Researcher: The target is the outer membrane lipoprotein carrier protein LolA from Desulfurella.

Target sequence: MKKLMMLASLLVLLTTSAFAYTLKDLGISLKNYQVLPFKQIAINAMTKQKIERNGILTIKKGQYMVFTYKDETVKLKDAKVYDTIDNSTKVYPLEGFNQVLYNLFLGKENINSIFDIKKTNGSFLLTPQQKTNIAQVELSLTNQKLKKIKITDVYGNIIIFDF

Starting binder: MSKYEEVEEAVIEFMLKDLVKLDRAILGGVDLTEEDVDKILEIVKEAGYEYLEEEAKKAGLSEEEKEELEEVVDFVIESFRHWFYELLRGI

Modelled complex:
Amino acid sequence: MKKLMMLASLLVLLTTSAFAYTLKDLGISLKNYQVLPFKQIAINAMTKQKIERNGILTIKKGQYMVFTYKDETVKLKDAKVYDTIDNSTKVYPLEGFNQVLYNLFLGKENINSIFDIKKTNGSFLLTPQQKTNIAQVELSLTNQKLKKIKITDVYGNIIIFDF
Amino acid sequence: MSKYEEVEEAVIEFMLKDLVKLDRAILGGVDLTEEDVDKILEIVKEAGYEYLEEEAKKAGLSEEEKEELEEVVDFVIESFRHWFYELLRGI
Repeated sequence: MKKLMMLASLLVLLTTSAFAYTLKDLGISLKNYQVLPFKQIAINAMTKQKIERNGILTIKKGQYMVFTYKDETVKLKDAKVYDTIDNSTKVYPLEGFNQVLYNLFLGKENINSIFDIKKTNGSFLLTPQQKTNIAQVELSLTNQKLKKIKITDVYGNIIIFDF
Repeated sequence: MSKYEEVEEAVIEFMLKDLVKLDRAILGGVDLTEEDVDKILEIVKEAGYEYLEEEAKKAGLSEEEKEELEEVVDFVIESFRHWFYELLRGI
């Protein structure tokens, strides 16, 4: 009985091990330069307040990415966040939701070393391998192209990008 | 609802009054730093503990029940801290 339970536990561990997935499998373009219009929705876990914005994501592969909004520009480069409002730029460490986006589009590390990845019916569920403030990332694909990113933190706050 | 759940709801509602005001201020363009947010959150947290003390006493909650609700106060504060940091960073 004890040996059977240990074998069953080992078998479950083996069957739940994530397969390696490429960025292309996740619907992420491998182009050197890319422009993606998007709708963004941020949801507060406790108030359920929604903040909606439209923007354009510009990606220079291996270098930087820029979120351009009406009155704000957010650049991710060299593991830093550059937030520009009214020609004034504040610099932040790369953390939270922006860290996830950096890892997905600009990360120099294999995405499979950062997340455990599970495929579900045209979507992927990414769970951080190390404890962070991020609970999960959901990638939804249409015709093998990334159409939605949903990031949930450990407090239930959500950001959604619809492409 | 149990007396524990009634106190929990009251404390959360009490704290949300100030947290929603801060949320509106940041979204309305008030130029705050993460340090400013941290200072405001400490004030709301301490007020939350004080309110919890009063409500727990009125309801006759045990010390264990009060201590569990102090963890709820902490969770509410940390949830909003991460939310405000994301807002300040261009979410």

Modeller: All structures and binding changes here are computed predictions, not measurements.

Researcher: What does the swap I91T do? The binder's terminal Ile91 rests against target Ala42, Phe97 and Ile159, and its backbone hydrogen-bonds to Arg53.

Modeller: Predicted affinity decreases sharply. Threonine gains a hydrogen bond to Asn98 but loses Ala42 and Arg53. This greasy patch probably suits a larger, nonpolar side chain.

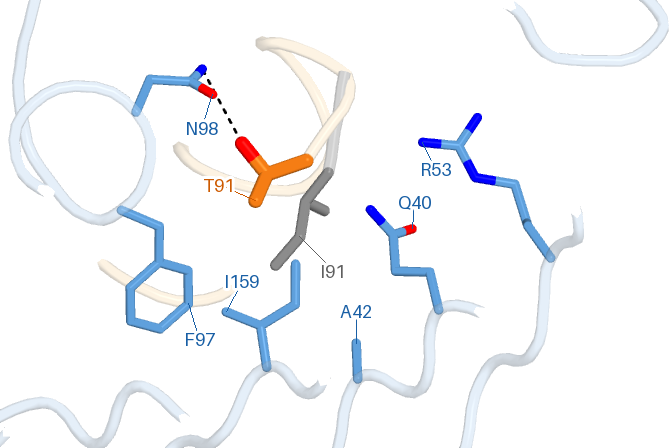
I91T near target Arg53, Phe97 and Ile159, with the old side chain gray, the new orange and target residues blue. Throughout, dashed lines are the polar contacts of just the one model drawn; the text counts only contacts that most of the models share.

Researcher: And D23G with E78R, on the binder's first and third helices? Asp23 grazes target Gln49, while Glu78 lies against Tyr155.

Modeller: The mutant is far inferior by the score, with no reliable placement on the target. Glycine may loosen the helix, or the charge reversal may be unfavorable; their effects can't be separated.

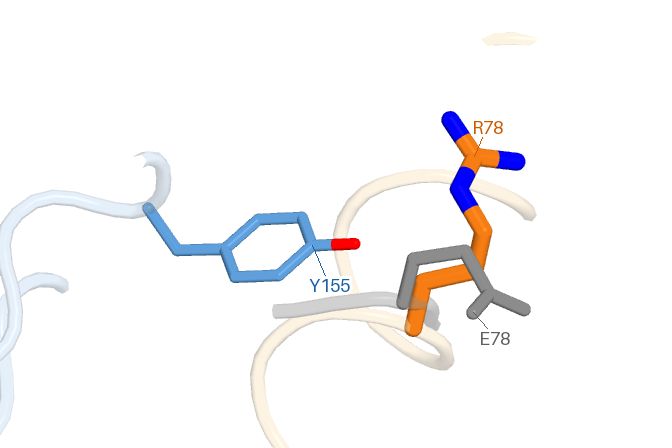
E78R beside target Tyr155.

Researcher: Binder loop residue Asp31 forms a salt bridge with target Lys90. What about D31E?

Modeller: Predicted binding is much weaker. The bridge survives, while binder Ile91 trades target Phe97 for Asn98. The longer side chain might shift the fit, but the contacts don't explain so large a drop.

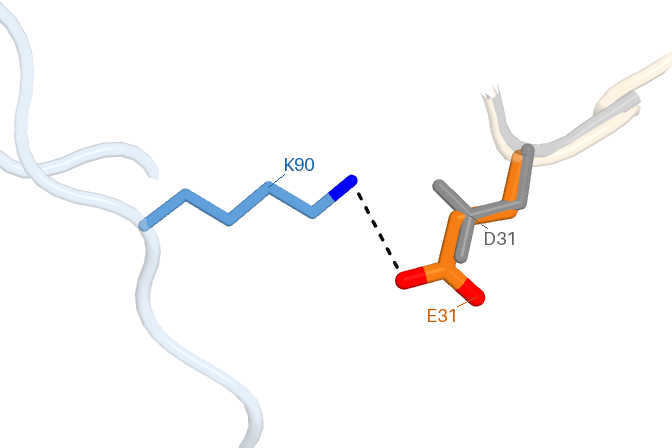
D31E beside target Lys90.

Researcher: Phe80, on the binder's third helix, touches target Asn44 and Met46. How does F80L fare?

Modeller: It is expected to reduce affinity. Leucine keeps Met46 but loses Asn44, and new contacts from binder Leu16 and Leu32 don't compensate. A flat ring probably covers this surface better.

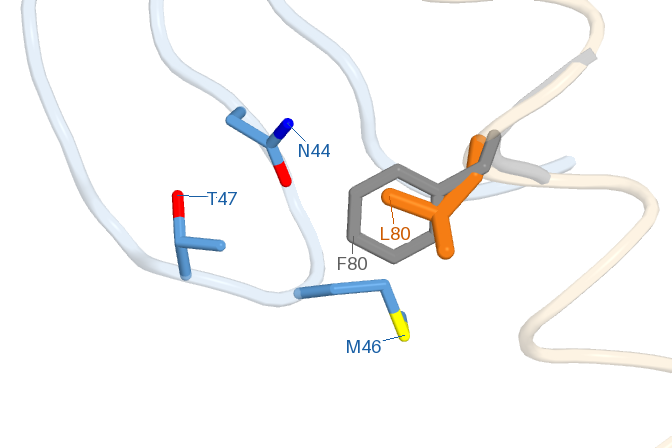
F80L near target Asn44, Met46 and Thr47.

Researcher: Suppose F80S is paired with S79L? Binder Ser79 sits against target Tyr155, with a backbone hydrogen bond to Asn157.

Modeller: Predicted affinity falls steeply, and no dependable complex emerges. Losing the ring and crowding a small residue's site could each contribute.

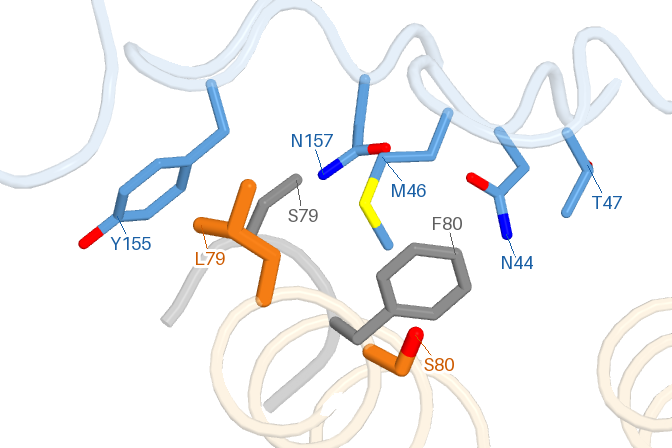
S79L and F80S near target Asn44, Met46, Tyr155 and Asn157.

Researcher: What about E8K with H82S? Binder Glu8 has no lasting target contact, while His82, on the third helix, hydrogen-bonds to target Asn133 and touches Tyr155.

Modeller: Predicted binding is stronger, so this mutant becomes the parent. Ser82 keeps Tyr155 and hydrogen-bonds to Asp153 instead, and binder Ile91 picks up Asn98. A small hydroxyl plausibly suits that carboxylate, but Lys8, though off the interface, could share the credit.

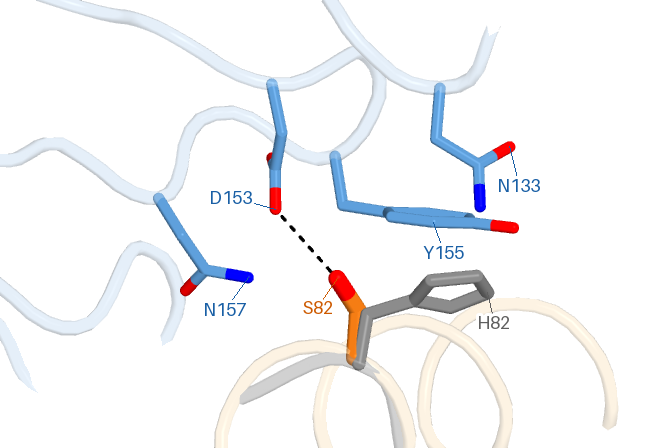
H82S near target Asn133, Asp153 and Tyr155.

Researcher: Next door, binder Trp83 spans target Ala42, Ile43, Asn44, Ile51 and Asn157. What happens with W83Q?

Modeller: It is expected to hurt greatly. The binder docks differently, with Gln83 hydrogen-bonding to target Thr58 and Tyr64. The broad indole ring likely anchors the original arrangement.

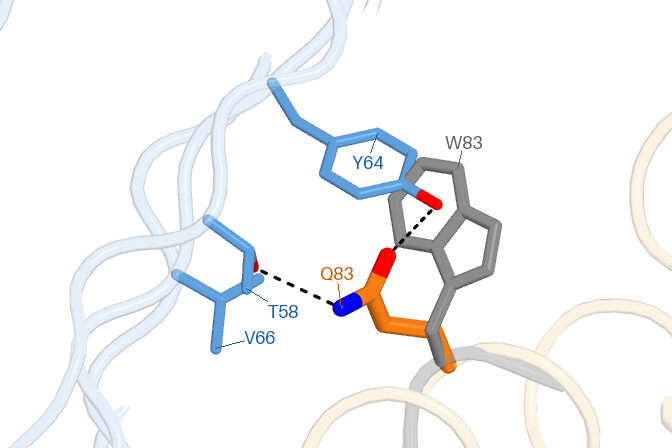
W83Q near target Thr58, Tyr64 and Val66, with the old binder laid onto the new pose.

Researcher: And W83Y, putting a different ring on that same patch?

Modeller: Predicted binding is far weaker, and the binder's position is uncertain. Aromaticity alone seems insufficient; tryptophan's size and shape probably matter.

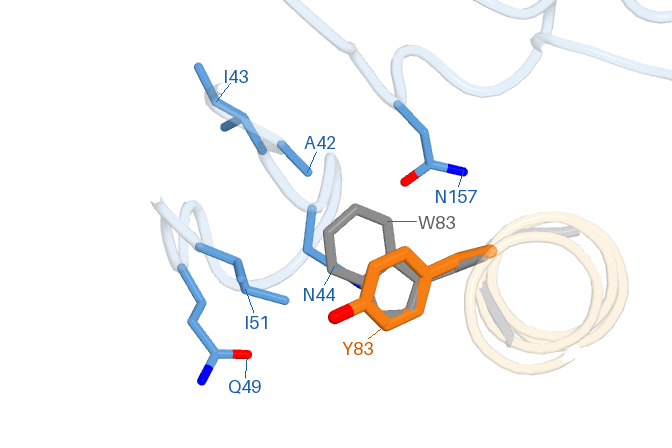
W83Y laid onto the parent's pose, near target Ala42, Asn44, Ile51 and Asn157.

Researcher: How about L27R with R89Q? Leu27, on the binder's first helix, touches target Ile51. Arg89, on the third, lies against Tyr92 and forms a salt bridge with Glu95.

Modeller: By the score, the pair is much inferior. Arg27 keeps Ile51 and adds a hydrogen bond to Gln49, while Gln89 keeps Tyr92 but loses the bridge. That loss, or a charge beside nonpolar Ile51, may be responsible.

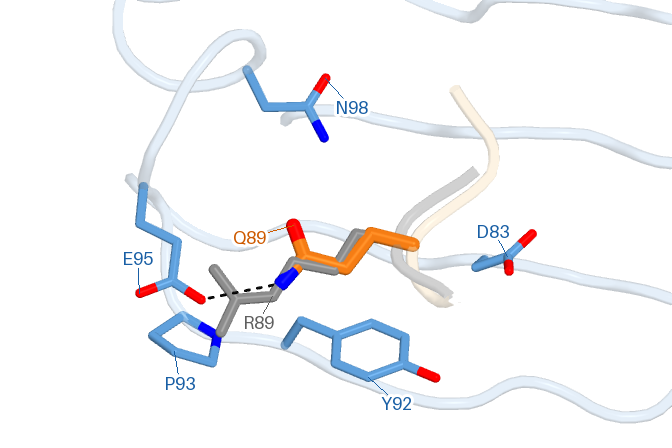
R89Q near target Tyr92 and Glu95.

Researcher: In this parent, binder Ile91 touches target Phe97, Asn98 and Ile159. What does I91V do?

Modeller: Predicted affinity decreases. Valine retains Phe97 and Ile159 but loses Asn98. Like threonine, it is shorter than isoleucine and probably fills the site less well.

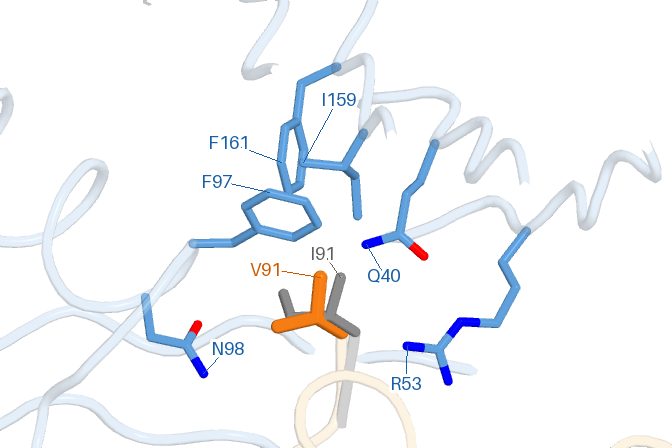
I91V near target Phe97, Asn98 and Ile159.

Researcher: What of V20Y with R89K? Val20, on the binder's first helix, only brushes target Thr47, and Arg89 has its contacts with Tyr92 and Glu95.

Modeller: Together they are expected to reduce affinity considerably. Tyr20 finds no stable partner, and Lys89 keeps Tyr92 without bridging to Glu95. Binder Ile91 gains target Val74, but either swap could outweigh that.

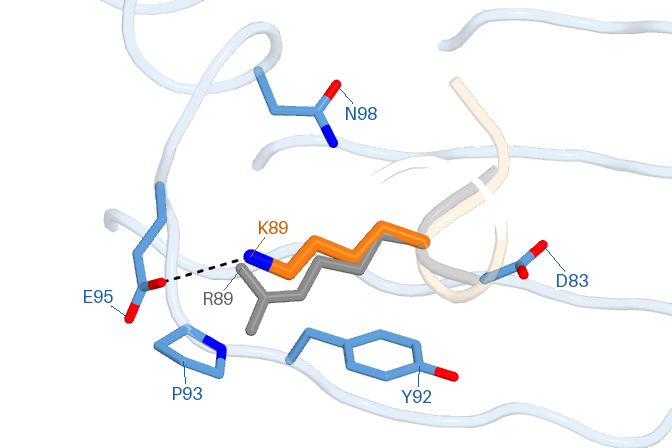
R89K near target Asp83, Tyr92 and Glu95.

Researcher: And R89K with D31V, where the binder's aspartate pairs with target Lys90?

Modeller: Predicted binding is again much weaker. Here Lys89 does bridge to Glu95, while Val31 loses hold of the target. The missing Lys90 pairing is a plausible cause, though lysine may also be an imperfect substitute for arginine.

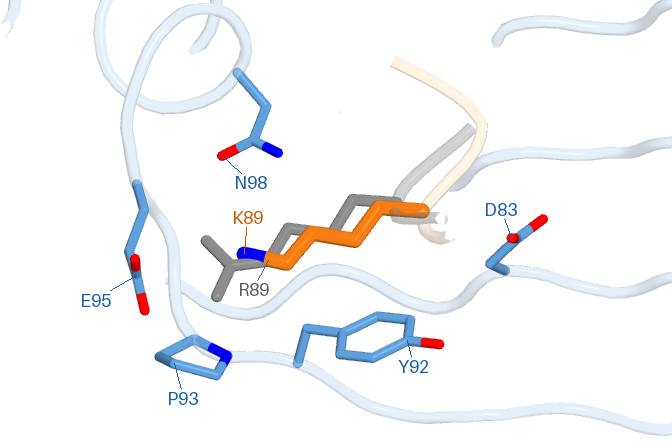
R89K beside target Tyr92, Pro93 and Glu95.

Researcher: Glu34, on the binder's second helix, rests on target Tyr92, and the backbone of binder Leu88 hydrogen-bonds to that tyrosine. What about E34D with L88M?

Modeller: This mutant is inferior by the score. Both new residues only skim Tyr92, and the hydrogen bond disappears. Looser packing around that ring is the likely cost, whichever swap causes it.

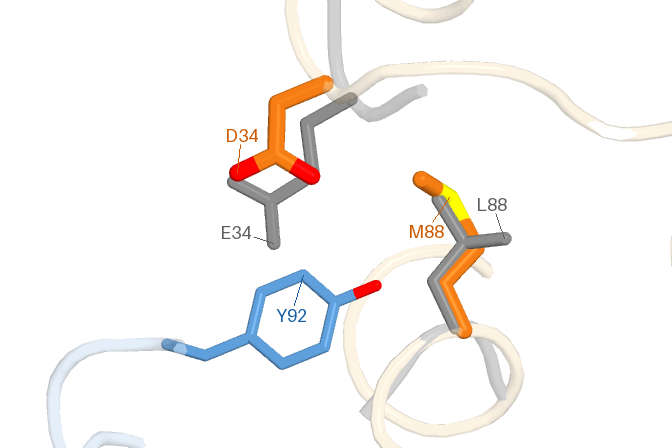
L88M and E34D around target Tyr92.

Researcher: What if R89V alone replaces the arginine that meets target Tyr92 and Glu95?

Modeller: Predicted affinity decreases greatly. Valine still touches Tyr92, but the bridge is gone and binder Glu34 sits close to target Glu95. In this parent, arginine probably both attracts that acid and offsets repulsion between the two.

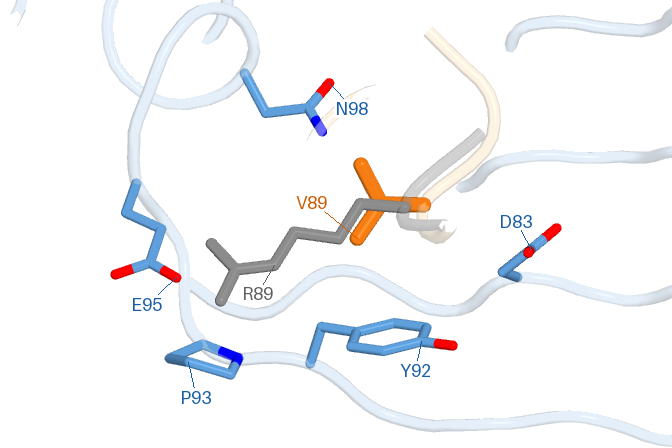
R89V near target Tyr92 and Glu95.

Researcher: Back at binder Phe80, against target Asn44 and Met46, what does F80Y do?

Modeller: Predicted binding is about the same, so the parent stays. Tyrosine keeps both contacts and adds a hydrogen bond to Asn44. Given the leucine result, the ring seems to be what counts.

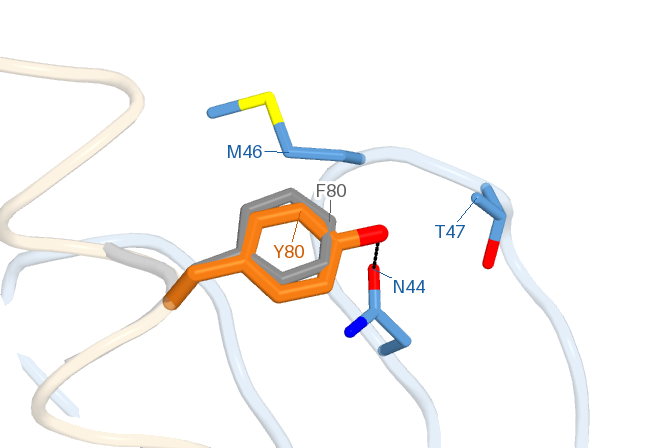
F80Y near target Asn44 and Met46.

Researcher: Glu86, on the binder's third helix, touches target Phe97 and hydrogen-bonds to its backbone. How does E86F fare?

Modeller: It is expected to enhance affinity, and it joins the parent. Phe86 gives up the hydrogen bond but nestles against Gln40, Ala42, Phe97 and Ile159. Binder Ile91 moves from Ile159 toward Val74, and Gly90 gains a backbone hydrogen bond to target Tyr69. This largely nonpolar patch likely prefers a ring to a charge.

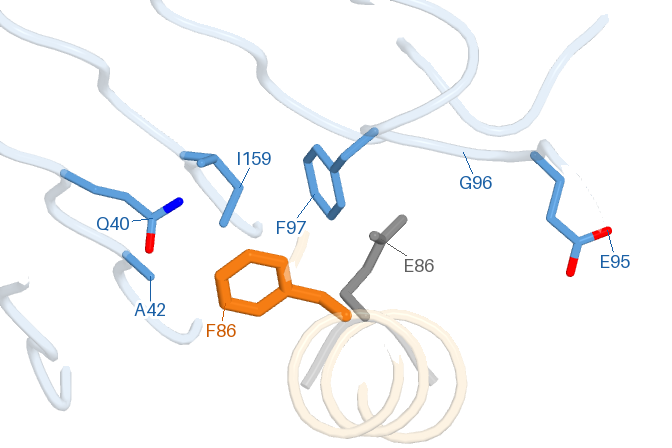
E86F near target Gln40, Ala42, Phe97 and Ile159.

Researcher: What about D23N alone, where the binder's aspartate grazes target Gln49?

Modeller: Predicted affinity is essentially unchanged, and the swap isn't kept. Asparagine hydrogen-bonds to Gln49, but such a peripheral bond may gain little over bonding to water.

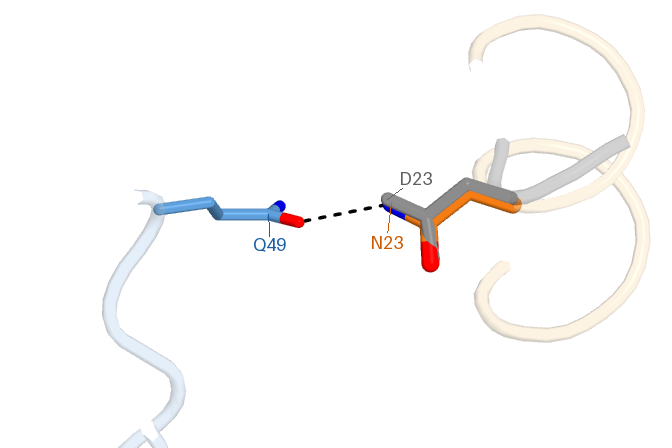
D23N beside target Gln49.

Researcher: And F75M with R89A? Phe75, on the binder's third helix, touches target Tyr155, while Arg89 now lies along Tyr92, Pro93 and Glu95, keeping its bridge.

Modeller: The mutant is roughly level by the score, so the parent stands. Met75 only brushes Tyr155, and Ala89 keeps just Tyr92, leaving binder Glu34 near target Glu95. Unlike with valine earlier, losing the bridge is tolerated. New packing by binder Tyr85 on Glu95 and Leu88 on Tyr92 may compensate, or Phe86 may make the bridge less necessary.

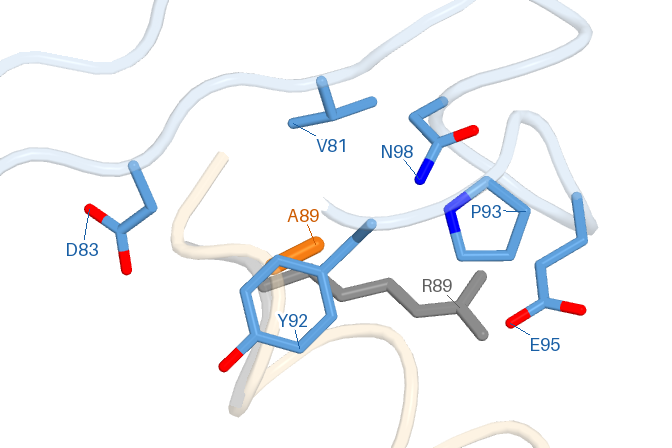
R89A near target Tyr92, Pro93 and Glu95.

Researcher: Which design is best overall?

Modeller: The one carrying E8K, H82S and E86F, whose predicted binding is far stronger than the starting binder's.

Final binder: MSKYEEVKEAVIEFMLKDLVKLDRAILGGVDLTEEDVDKILEIVKEAGYEYLEEEAKKAGLSEEEKEELEEVVDFVIESFRSWFYFLLRGI

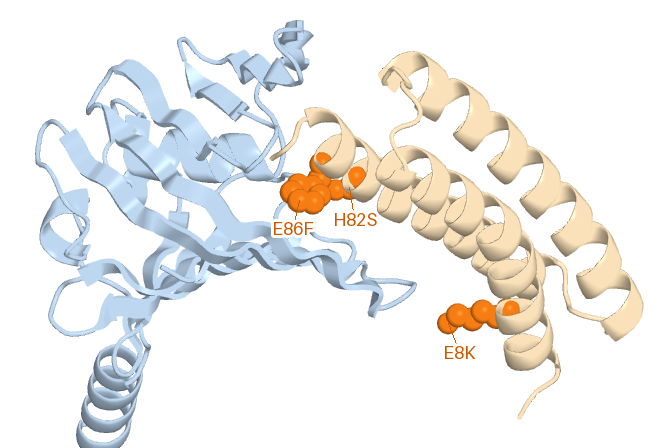
The final complex, with the target pale blue, the binder pale orange and side chains that differ from the start as orange spheres.

Researcher: What does this target want from a binder?

Modeller: The predictions favor large nonpolar side chains along the third helix and tail: tryptophan at 83 over target Ala42 and Ile51, phenylalanine or tyrosine at 80 against Asn44 and Met46, phenylalanine at 86 beside Phe97 and Ile159, and isoleucine at 91, which ends up among Phe67, Val74, Leu101 and Phe161.

Around these, they favor aspartate at 31 for target Lys90, and arginine at 89 for Glu95, though the arginine seems less critical in the final design. Serines at 79 and 82 beside target Tyr155, and Glu34 and Leu88 around Tyr92, also look suitable, on evidence from paired swaps only.

They argue against shrinking positions 80, 83 or 91, and against assuming that a conservative swap is harmless or that an extra hydrogen bond makes up for lost packing.